Point mutations in an antibody Fv against a Mesorhizobium OmpR/PhoB-type domain

The target was an OmpR/PhoB-type domain-containing protein from Mesorhizobium.

Target sequence: MTCPCCNQPVTAPMLADLIGDRSIGGLDAAVLSAVWRGKGMAVATERLFDAMYADDPDGGPSPTRMYKYLRRSVTRLEGLLDGTGWAVVAAGRRHSGYRLTMHRQEIDLAHNG

Starting Fv, with heavy chain (HC) and light chain (LC) each numbered sequentially: VH: QVQLVQSGAEVKKPGASVKVSCKAFGYISISDAIHWVRQAPGQGLEWVGWIMIGLGKTKYAQKFQGRVTMTRDTSISTAYMELSRLRSDDTAVYYCARFTPPLETGALPVWGQGTMVTVSS VL: DIQMTQSPSSVSASVGDRVTIACRASRDISDALNWYQQRPGKAPQLLIYAASRLHSGVPSRFSGSGSGTDFTLTINSLQPEDFATYYCQQDYGAKLTFGGGTKLEIK

Modelled complex:
Amino acid sequence: MTCPCCNQPVTAPMLADLIGDRSIGGLDAAVLSAVWRGKGMAVATERLFDAMYADDPDGGPSPTRMYKYLRRSVTRLEGLLDGTGWAVVAAGRRHSGYRLTMHRQEIDLAHNG
Amino acid sequence: QVQLVQSGAEVKKPGASVKVSCKAFGYISISDAIHWVRQAPGQGLEWVGWIMIGLGKTKYAQKFQGRVTMTRDTSISTAYMELSRLRSDDTAVYYCARFTPPLETGALPVWGQGTMVTVSS
Amino acid sequence: DIQMTQSPSSVSASVGDRVTIACRASRDISDALNWYQQRPGKAPQLLIYAASRLHSGVPSRFSGSGSGTDFTLTINSLQPEDFATYYCQQDYGAKLTFGGGTKLEIK
């Protein structure tokens, strides 16, 4: 199975290596893992909350904080994934979720990039 | 301006159910949640639960778990709270209230006018 | 669940007085503490959020302080319209809870 946006294989061992190499943990790892399983397709916010709070007997913090922590995790993942080629981006109607994508290399026709 | 308008007063017998509505006027985000808070005569505020408007996800206070159901109809900007197997100690004013995203906290800046529910034999 | 203990349950004061109301959480809630005013027959109104931030339109004679487990609401130079019931409320957890309330009465 491949990412629909980049056609590269998206595998569980690949994710585990990425998480380990970049020391991604807690809610950030939960968000990344959820979009990784989406294989480039949009993952709805409710699915992301389920993944983030799967082990929380209260189902998470207050709803305002659930949205705040999701935005915070997405922002942190931007930095944590820098240089990997992978990214987590807003997706769906009215930014109703997030998806995994891979940046294509910028090509400088005058230089070797 | 966001405004919450609730359904009218209800009188019920023990064992019955009541369904209170809360209609929002003004802008509503899919990120919004509606909280329900009740107040028995002469008593303090008691949180009942919340519903996320966009997702329909709910959370209830333990004492109401199994007796309360919160729903919403996004097409008419209305949230509902249904409380079943009513008892006399459910007599209270029931408020709906909401977060606003700019505060980024669980504070409740907007409240409905309240709905009196009286449970008596 | 996070319990909120409010004290005193009532206080009598005069116009112009300073009043302090305390709220204690059963565990560390950081700054996730809000204060409300409720006049008889009316819905509650937000005064303070995030422990110390004044809500829009609330007079500056109201202030909040504290973090962790111990919080206070202070009203400087009481006005006639300040005689009401005050509630604290935590939003740290998914299940919100309110303090028992403090009734502020005219002396």

All structures and binding effects described here were computed, not measured.

Step 1. LC p.Asp91Leu replaced a CDR-L3 aspartate that formed a salt bridge with target Arg65 and hydrogen-bonded through its backbone to target Ser62 and Arg65. This mutation was predicted to weaken binding greatly, and the starting design remained the current lead. The variant could not be placed reliably on the target. Leucine is close to aspartate in size but has no charge to offer an arginine, so loss of the salt bridge was the likely cause.

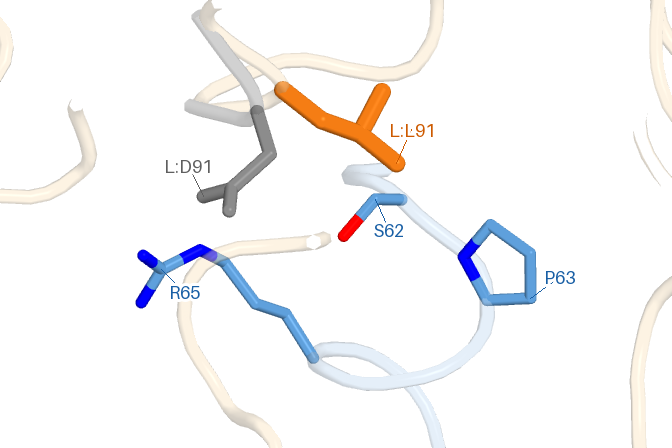
LC p.Asp91Leu laid onto the earlier design's pose, with the old side chain in gray, the new one in orange, and target Ser62, Pro63 and Arg65 in blue. In every panel, a dashed line is a polar contact in that particular model; a bond that most other predictions lack is treated as absent in the text.

Step 2. HC p.Met52Ile changed a CDR-H2 methionine that lay against target Phe49, Pro63 and Met66. It left the Fv a weaker predicted binder than the current lead and was dropped. No dependable binding geometry emerged. Both residues are hydrophobic, which pointed to shape: methionine is long, unbranched and flexible, whereas isoleucine branches next to the backbone and may not have reached across the same patch.

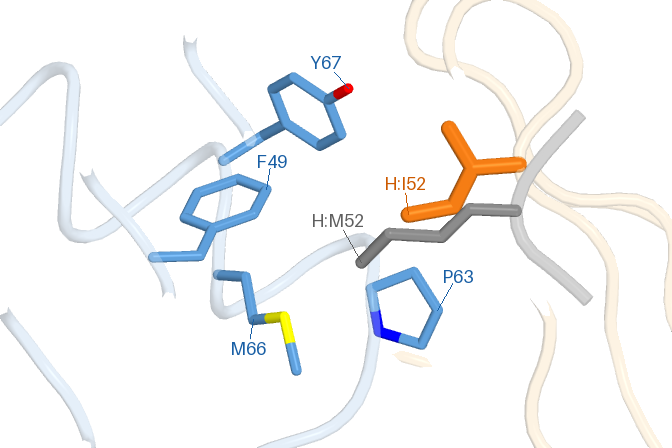
HC p.Met52Ile with target Phe49, Pro63, Met66 and Tyr67.

Step 3. HC p.Trp50Ile exchanged the CDR-H2 tryptophan resting on target Pro63 and Met66 for a smaller aliphatic residue. The variant's computed binding fell far short of the current lead's, so tryptophan stayed. The modelled complex was too uncertain to read contacts from. Proline rings often sit well against aromatic faces, and isoleucine probably could not replace the broad, flat surface of the indole.

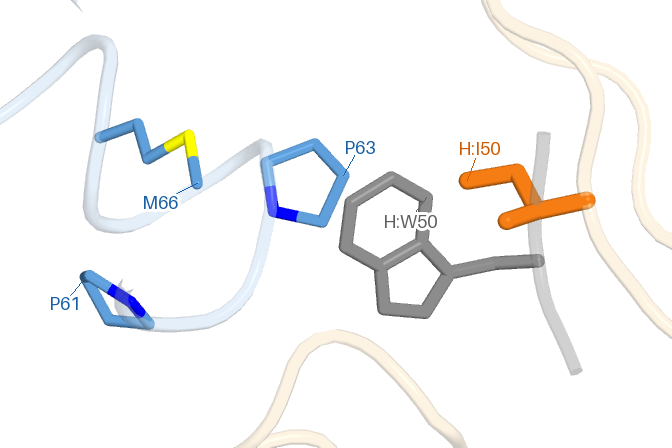
HC p.Trp50Ile with target Pro61, Pro63 and Met66.

Step 4. LC p.Leu96Phe put an aromatic ring in place of a CDR-L3 leucine that only grazed target Ser62. The substitution weakened modelled binding and was not kept. With no trustworthy placement for the variant, the contacts did not explain the loss. One possibility was that phenylalanine disturbed the local fit while offering the serine no polar partner in return.

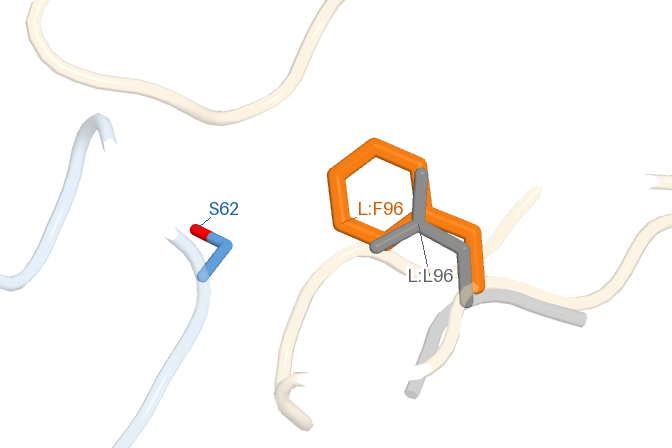
LC p.Leu96Phe beside target Ser62.

Step 5. HC p.Met52Trp introduced the largest side chain at the position contacting target Phe49, Pro63 and Met66. It made the Fv a much weaker binder in the prediction, and the current lead stood. How this variant would sit on the target was unresolved. A rigid indole next to HC Trp50 may have crowded a space that methionine could bend to fit. Taken with step 2, this suggested that hydrophobicity alone was not enough here.

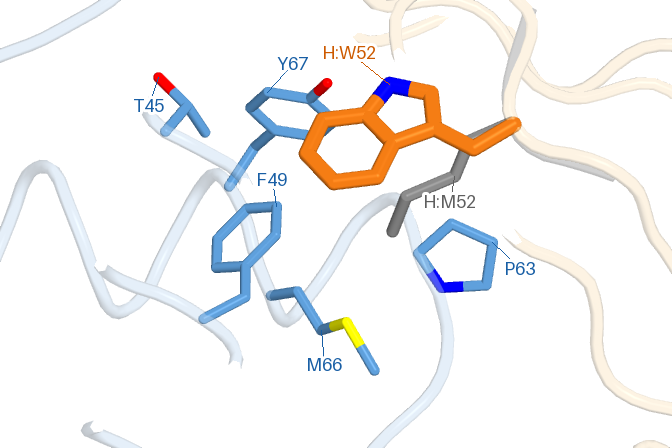
HC p.Met52Trp laid onto the earlier design's pose, with target Thr45, Phe49, Pro63, Met66 and Tyr67.

Step 6. LC p.Tyr92Trp enlarged a CDR-L3 tyrosine that made only glancing contact with target Pro61, Ser62 and Arg65. The variant underperformed the current lead in predicted binding and was set aside. It gave no convincing bound arrangement, and the tyrosine's light contacts offered little explanation. The larger ring might have shifted the loop that presented neighboring LC Asp91 to the target.

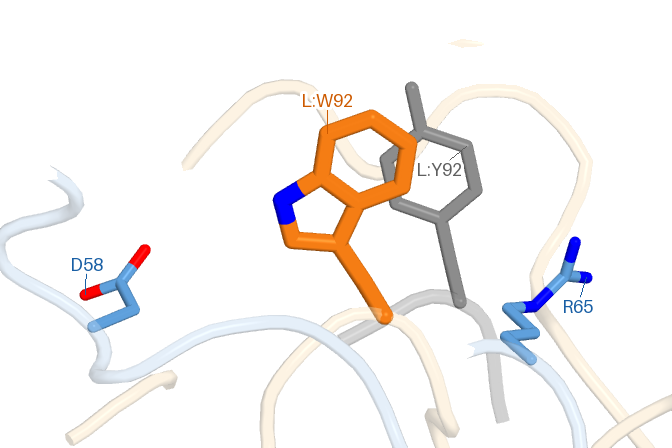
LC p.Tyr92Trp with target Asp58 and Arg65.

Step 7. HC p.Ser31Phe replaced a small CDR-H1 serine that sat against target Tyr67. This change left computed binding about where it was, and serine was retained. The phenylalanine also lay against target Tyr67, while HC Trp50 lost its contact with target Met66. The position evidently had room for a large side chain, but the ring found no new partner, and any extra packing may have been offset by the loss elsewhere.

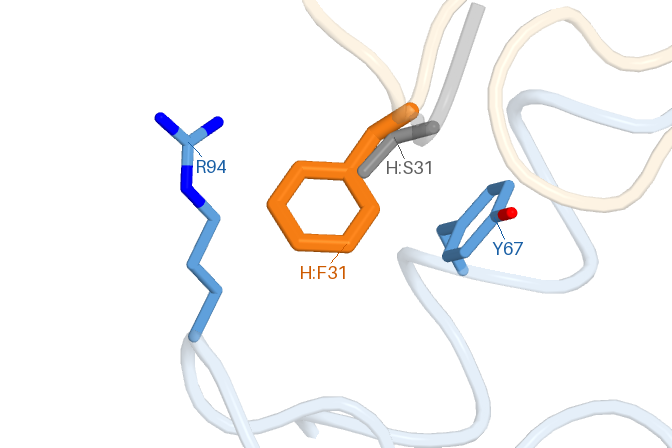
HC p.Ser31Phe with target Tyr67 and Arg94.

Step 8. HC p.Lys57Tyr changed a CDR-H2 lysine that scarcely reached target Asp50. It left the Fv a stronger predicted binder, and this variant became the current lead. The tyrosine packed against target Glu46, Phe49 and Asp50 and hydrogen-bonded to that aspartate. Lysine might look like the natural partner for an acidic stretch of helix, but a ring that covered the surface and still supplied a polar tip seemed to suit it better. Other contacts shifted too. HC Lys59 moved its hydrogen bond from the backbone of target Asp58 to that of Gly59, and LC Ala94 gained packing against target Gly59 and Gly60. HC Phe99 eased away from target Thr64, and LC Asp91 lost its backbone hydrogen bond to target Ser62.

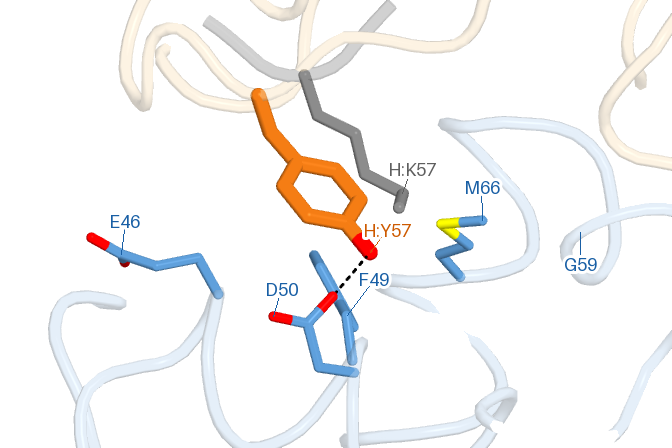
HC p.Lys57Tyr with target Glu46, Phe49, Asp50, Gly59 and Met66.

Step 9. HC p.Met52Leu was made in the design carrying HC Tyr57, where the methionine touched target Phe49, Pro63, Met66 and Tyr67. The variant's modelled binding trailed the current lead's by a wide margin, so methionine was kept. No reliable complex was obtained. Leucine is usually a conservative replacement for methionine, but it is shorter and branched. Since isoleucine and tryptophan had also fared worse, the patch most likely called for a slender, adaptable chain.

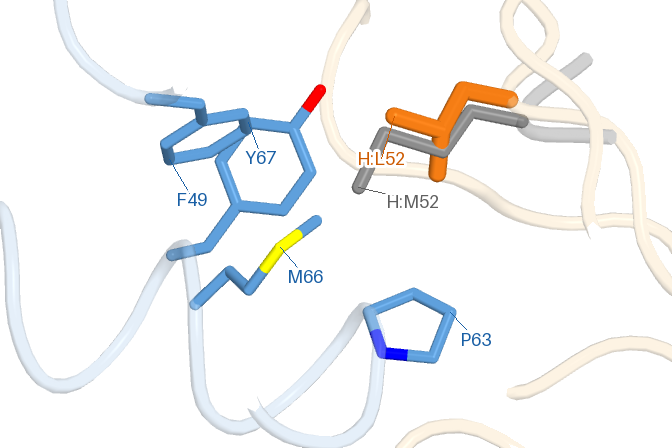
HC p.Met52Leu with target Phe49, Pro63, Met66 and Tyr67.

Step 10. LC p.Gly93Ile added a branched side chain to a CDR-L3 glycine that brushed target Asp58, Gly60, Pro61 and Ser62. The mutation sharply weakened predicted binding and was discarded. The variant's position on the target was uncertain, so the cause could only be inferred. Isoleucine may have collided with the nearby target loop, or CDR-L3 may have needed a backbone conformation that glycine adopts more easily.

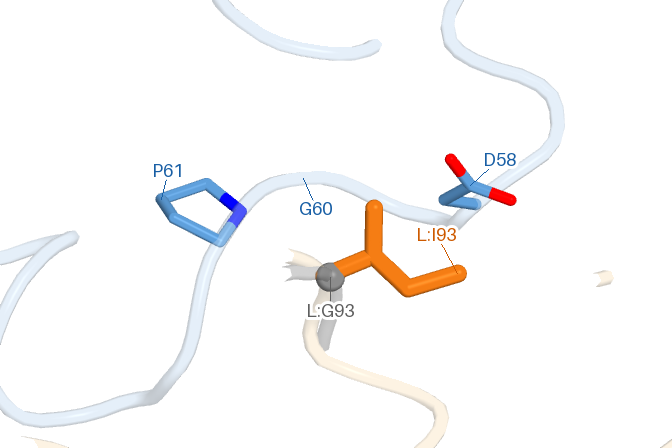
LC p.Gly93Ile laid onto the earlier design's pose, with target Asp58, Gly60 and Pro61.

Step 11. LC p.Asp91Asn swapped an amide for the carboxylate of the aspartate, which still held target Arg65 through a salt bridge and a backbone hydrogen bond. It left the Fv a far weaker computed binder than the current lead, and aspartate stayed. No well-defined binding mode was found. Asparagine preserves the size and much of the polarity of aspartate, so this was a cleaner comparison than step 1, and both pointed to the negative charge as the feature that mattered.

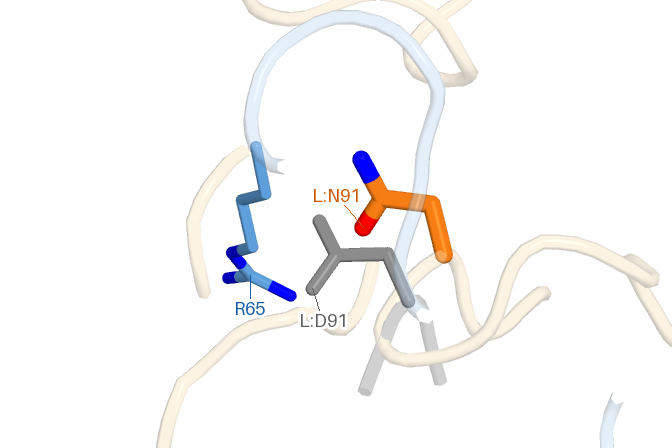
LC p.Asp91Asn beside target Arg65.

Step 12. HC p.Ser31Glu placed a longer, acidic residue where serine rested on target Tyr67. The variant outperformed the current lead in predicted binding and took its place. Glutamate kept the tyrosine contact and added a salt bridge with target Arg71, while HC Leu55 also came to lie against target Tyr67. Because phenylalanine at this position had made little difference, the gain probably came from reaching a complementary charge and not simply from added size.

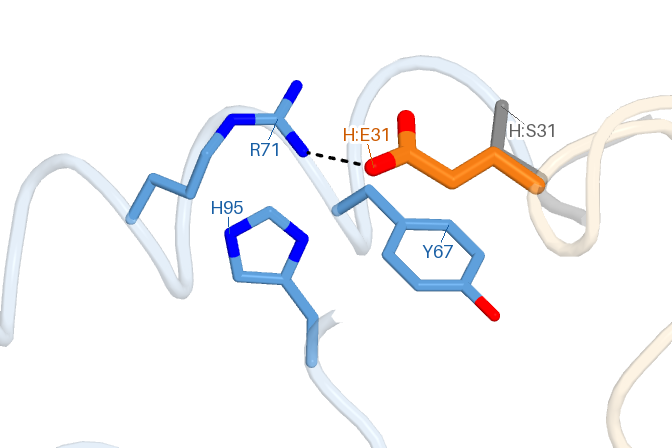
HC p.Ser31Glu with target Tyr67, Arg71 and His95.

Step 13. LC p.Lys95Arg + p.Leu96Tyr changed adjacent CDR-L3 residues. The lysine had only marginal contact with target Asp58, and the leucine by then had no consistent target contact. Together the mutations strengthened modelled binding, and both were carried forward. The arginine hydrogen-bonded to the backbone of target Pro57 and lay along target Asp58, while the tyrosine packed against target Ser62. Closer engagement of this target loop was the likely reason, but neither mutation was tested alone, so neither could take the credit. The contrast with phenylalanine in step 4 could have reflected the hydroxyl, the accompanying arginine or the changed background.

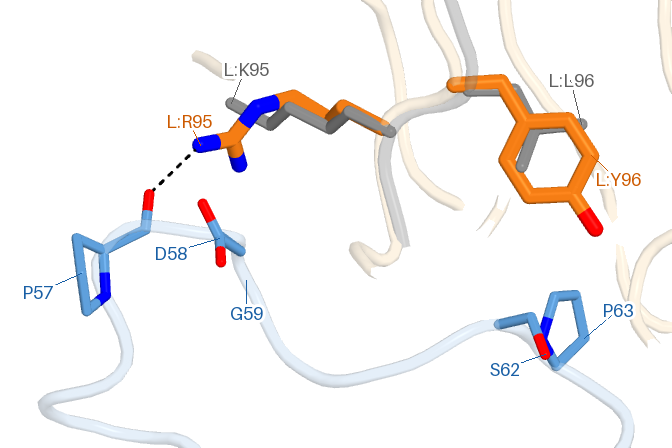
LC p.Lys95Arg + p.Leu96Tyr with target Pro57, Asp58, Gly59, Ser62 and Pro63.

Step 14. HC p.Phe99Glu replaced a CDR-H3 phenylalanine that, in the current lead, only skimmed target Thr64. The variant's predicted binding surpassed the current lead's, and the mutation was kept. Glutamate packed against target Pro63 and hydrogen-bonded to both the backbone and the side chain of target Thr64. HC His35 lost its packing against target Pro63, as did HC Lys59 against target Gly59. The threonine lay near the start of a helix, where backbone amides often lack partners, so a carboxylate plausibly suited the spot better than a nonpolar ring.

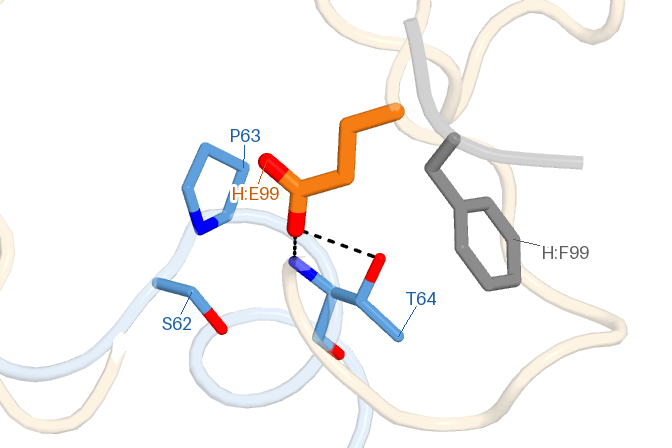
HC p.Phe99Glu with target Ser62, Pro63 and Thr64.

The best design overall carried HC p.Ser31Glu + p.Lys57Tyr + p.Phe99Glu and LC p.Lys95Arg + p.Leu96Tyr. Its predicted binding was far better than that of the starting design, and its interface was modelled with confidence.

Its sequence: VH: QVQLVQSGAEVKKPGASVKVSCKAFGYISIEDAIHWVRQAPGQGLEWVGWIMIGLGYTKYAQKFQGRVTMTRDTSISTAYMELSRLRSDDTAVYYCARETPPLETGALPVWGQGTMVTVSS VL: DIQMTQSPSSVSASVGDRVTIACRASRDISDALNWYQQRPGKAPQLLIYAASRLHSGVPSRFSGSGSGTDFTLTINSLQPEDFATYYCQQDYGARYTFGGGTKLEIK

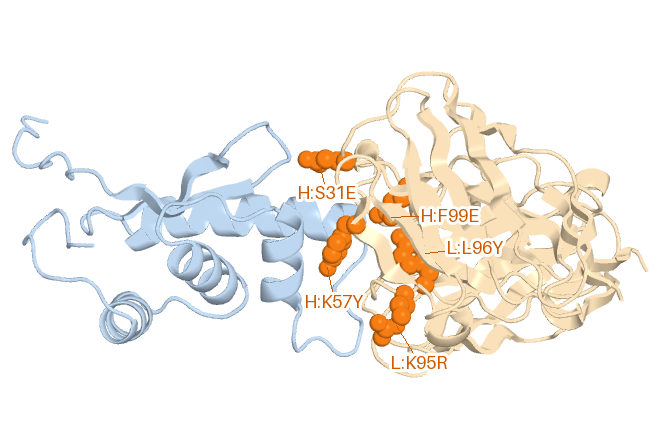
The whole final complex, with the target in pale blue, the binder in pale orange and the side chains that differ from the start as orange spheres.

Against this target, the predictions favored a closely fitted hydrophobic center built mainly from CDR-H2. HC Trp50 supplied a broad aromatic face for target Pro63 and Met66, and HC Met52 a flexible chain that also reached target Phe49 and Tyr67, with HC Ala33 and Leu55 packing alongside. HC Tyr57 extended the cover to target Glu46 and Asp50, combining a ring with a hydrogen-bonding group.

Around that center, they favored polar residues matched to specific partners: acidic side chains at LC 91 for target Arg65, at HC 31 for target Arg71 and at HC 99 for target Thr64. The target loop from Pro57 to Ser62 was held by the LC Arg95 and Tyr96 pair, by backbone hydrogen bonds from LC Ala94, by HC Lys59, and by a salt bridge from LC Arg27 to target Asp58.

The predictions argued most strongly against removing the charge at LC 91, trading HC Trp50 for a smaller aliphatic residue, putting a bulky residue at LC Gly93, or replacing HC Met52 with leucine or tryptophan. Isoleucine at HC 52, tryptophan at LC 92 and phenylalanine alone at LC 96 were also disfavored. Extra hydrophobic bulk by itself brought no predicted benefit, whereas each step that improved modelled binding added a hydrogen bond or salt bridge while keeping the central hydrophobic residues.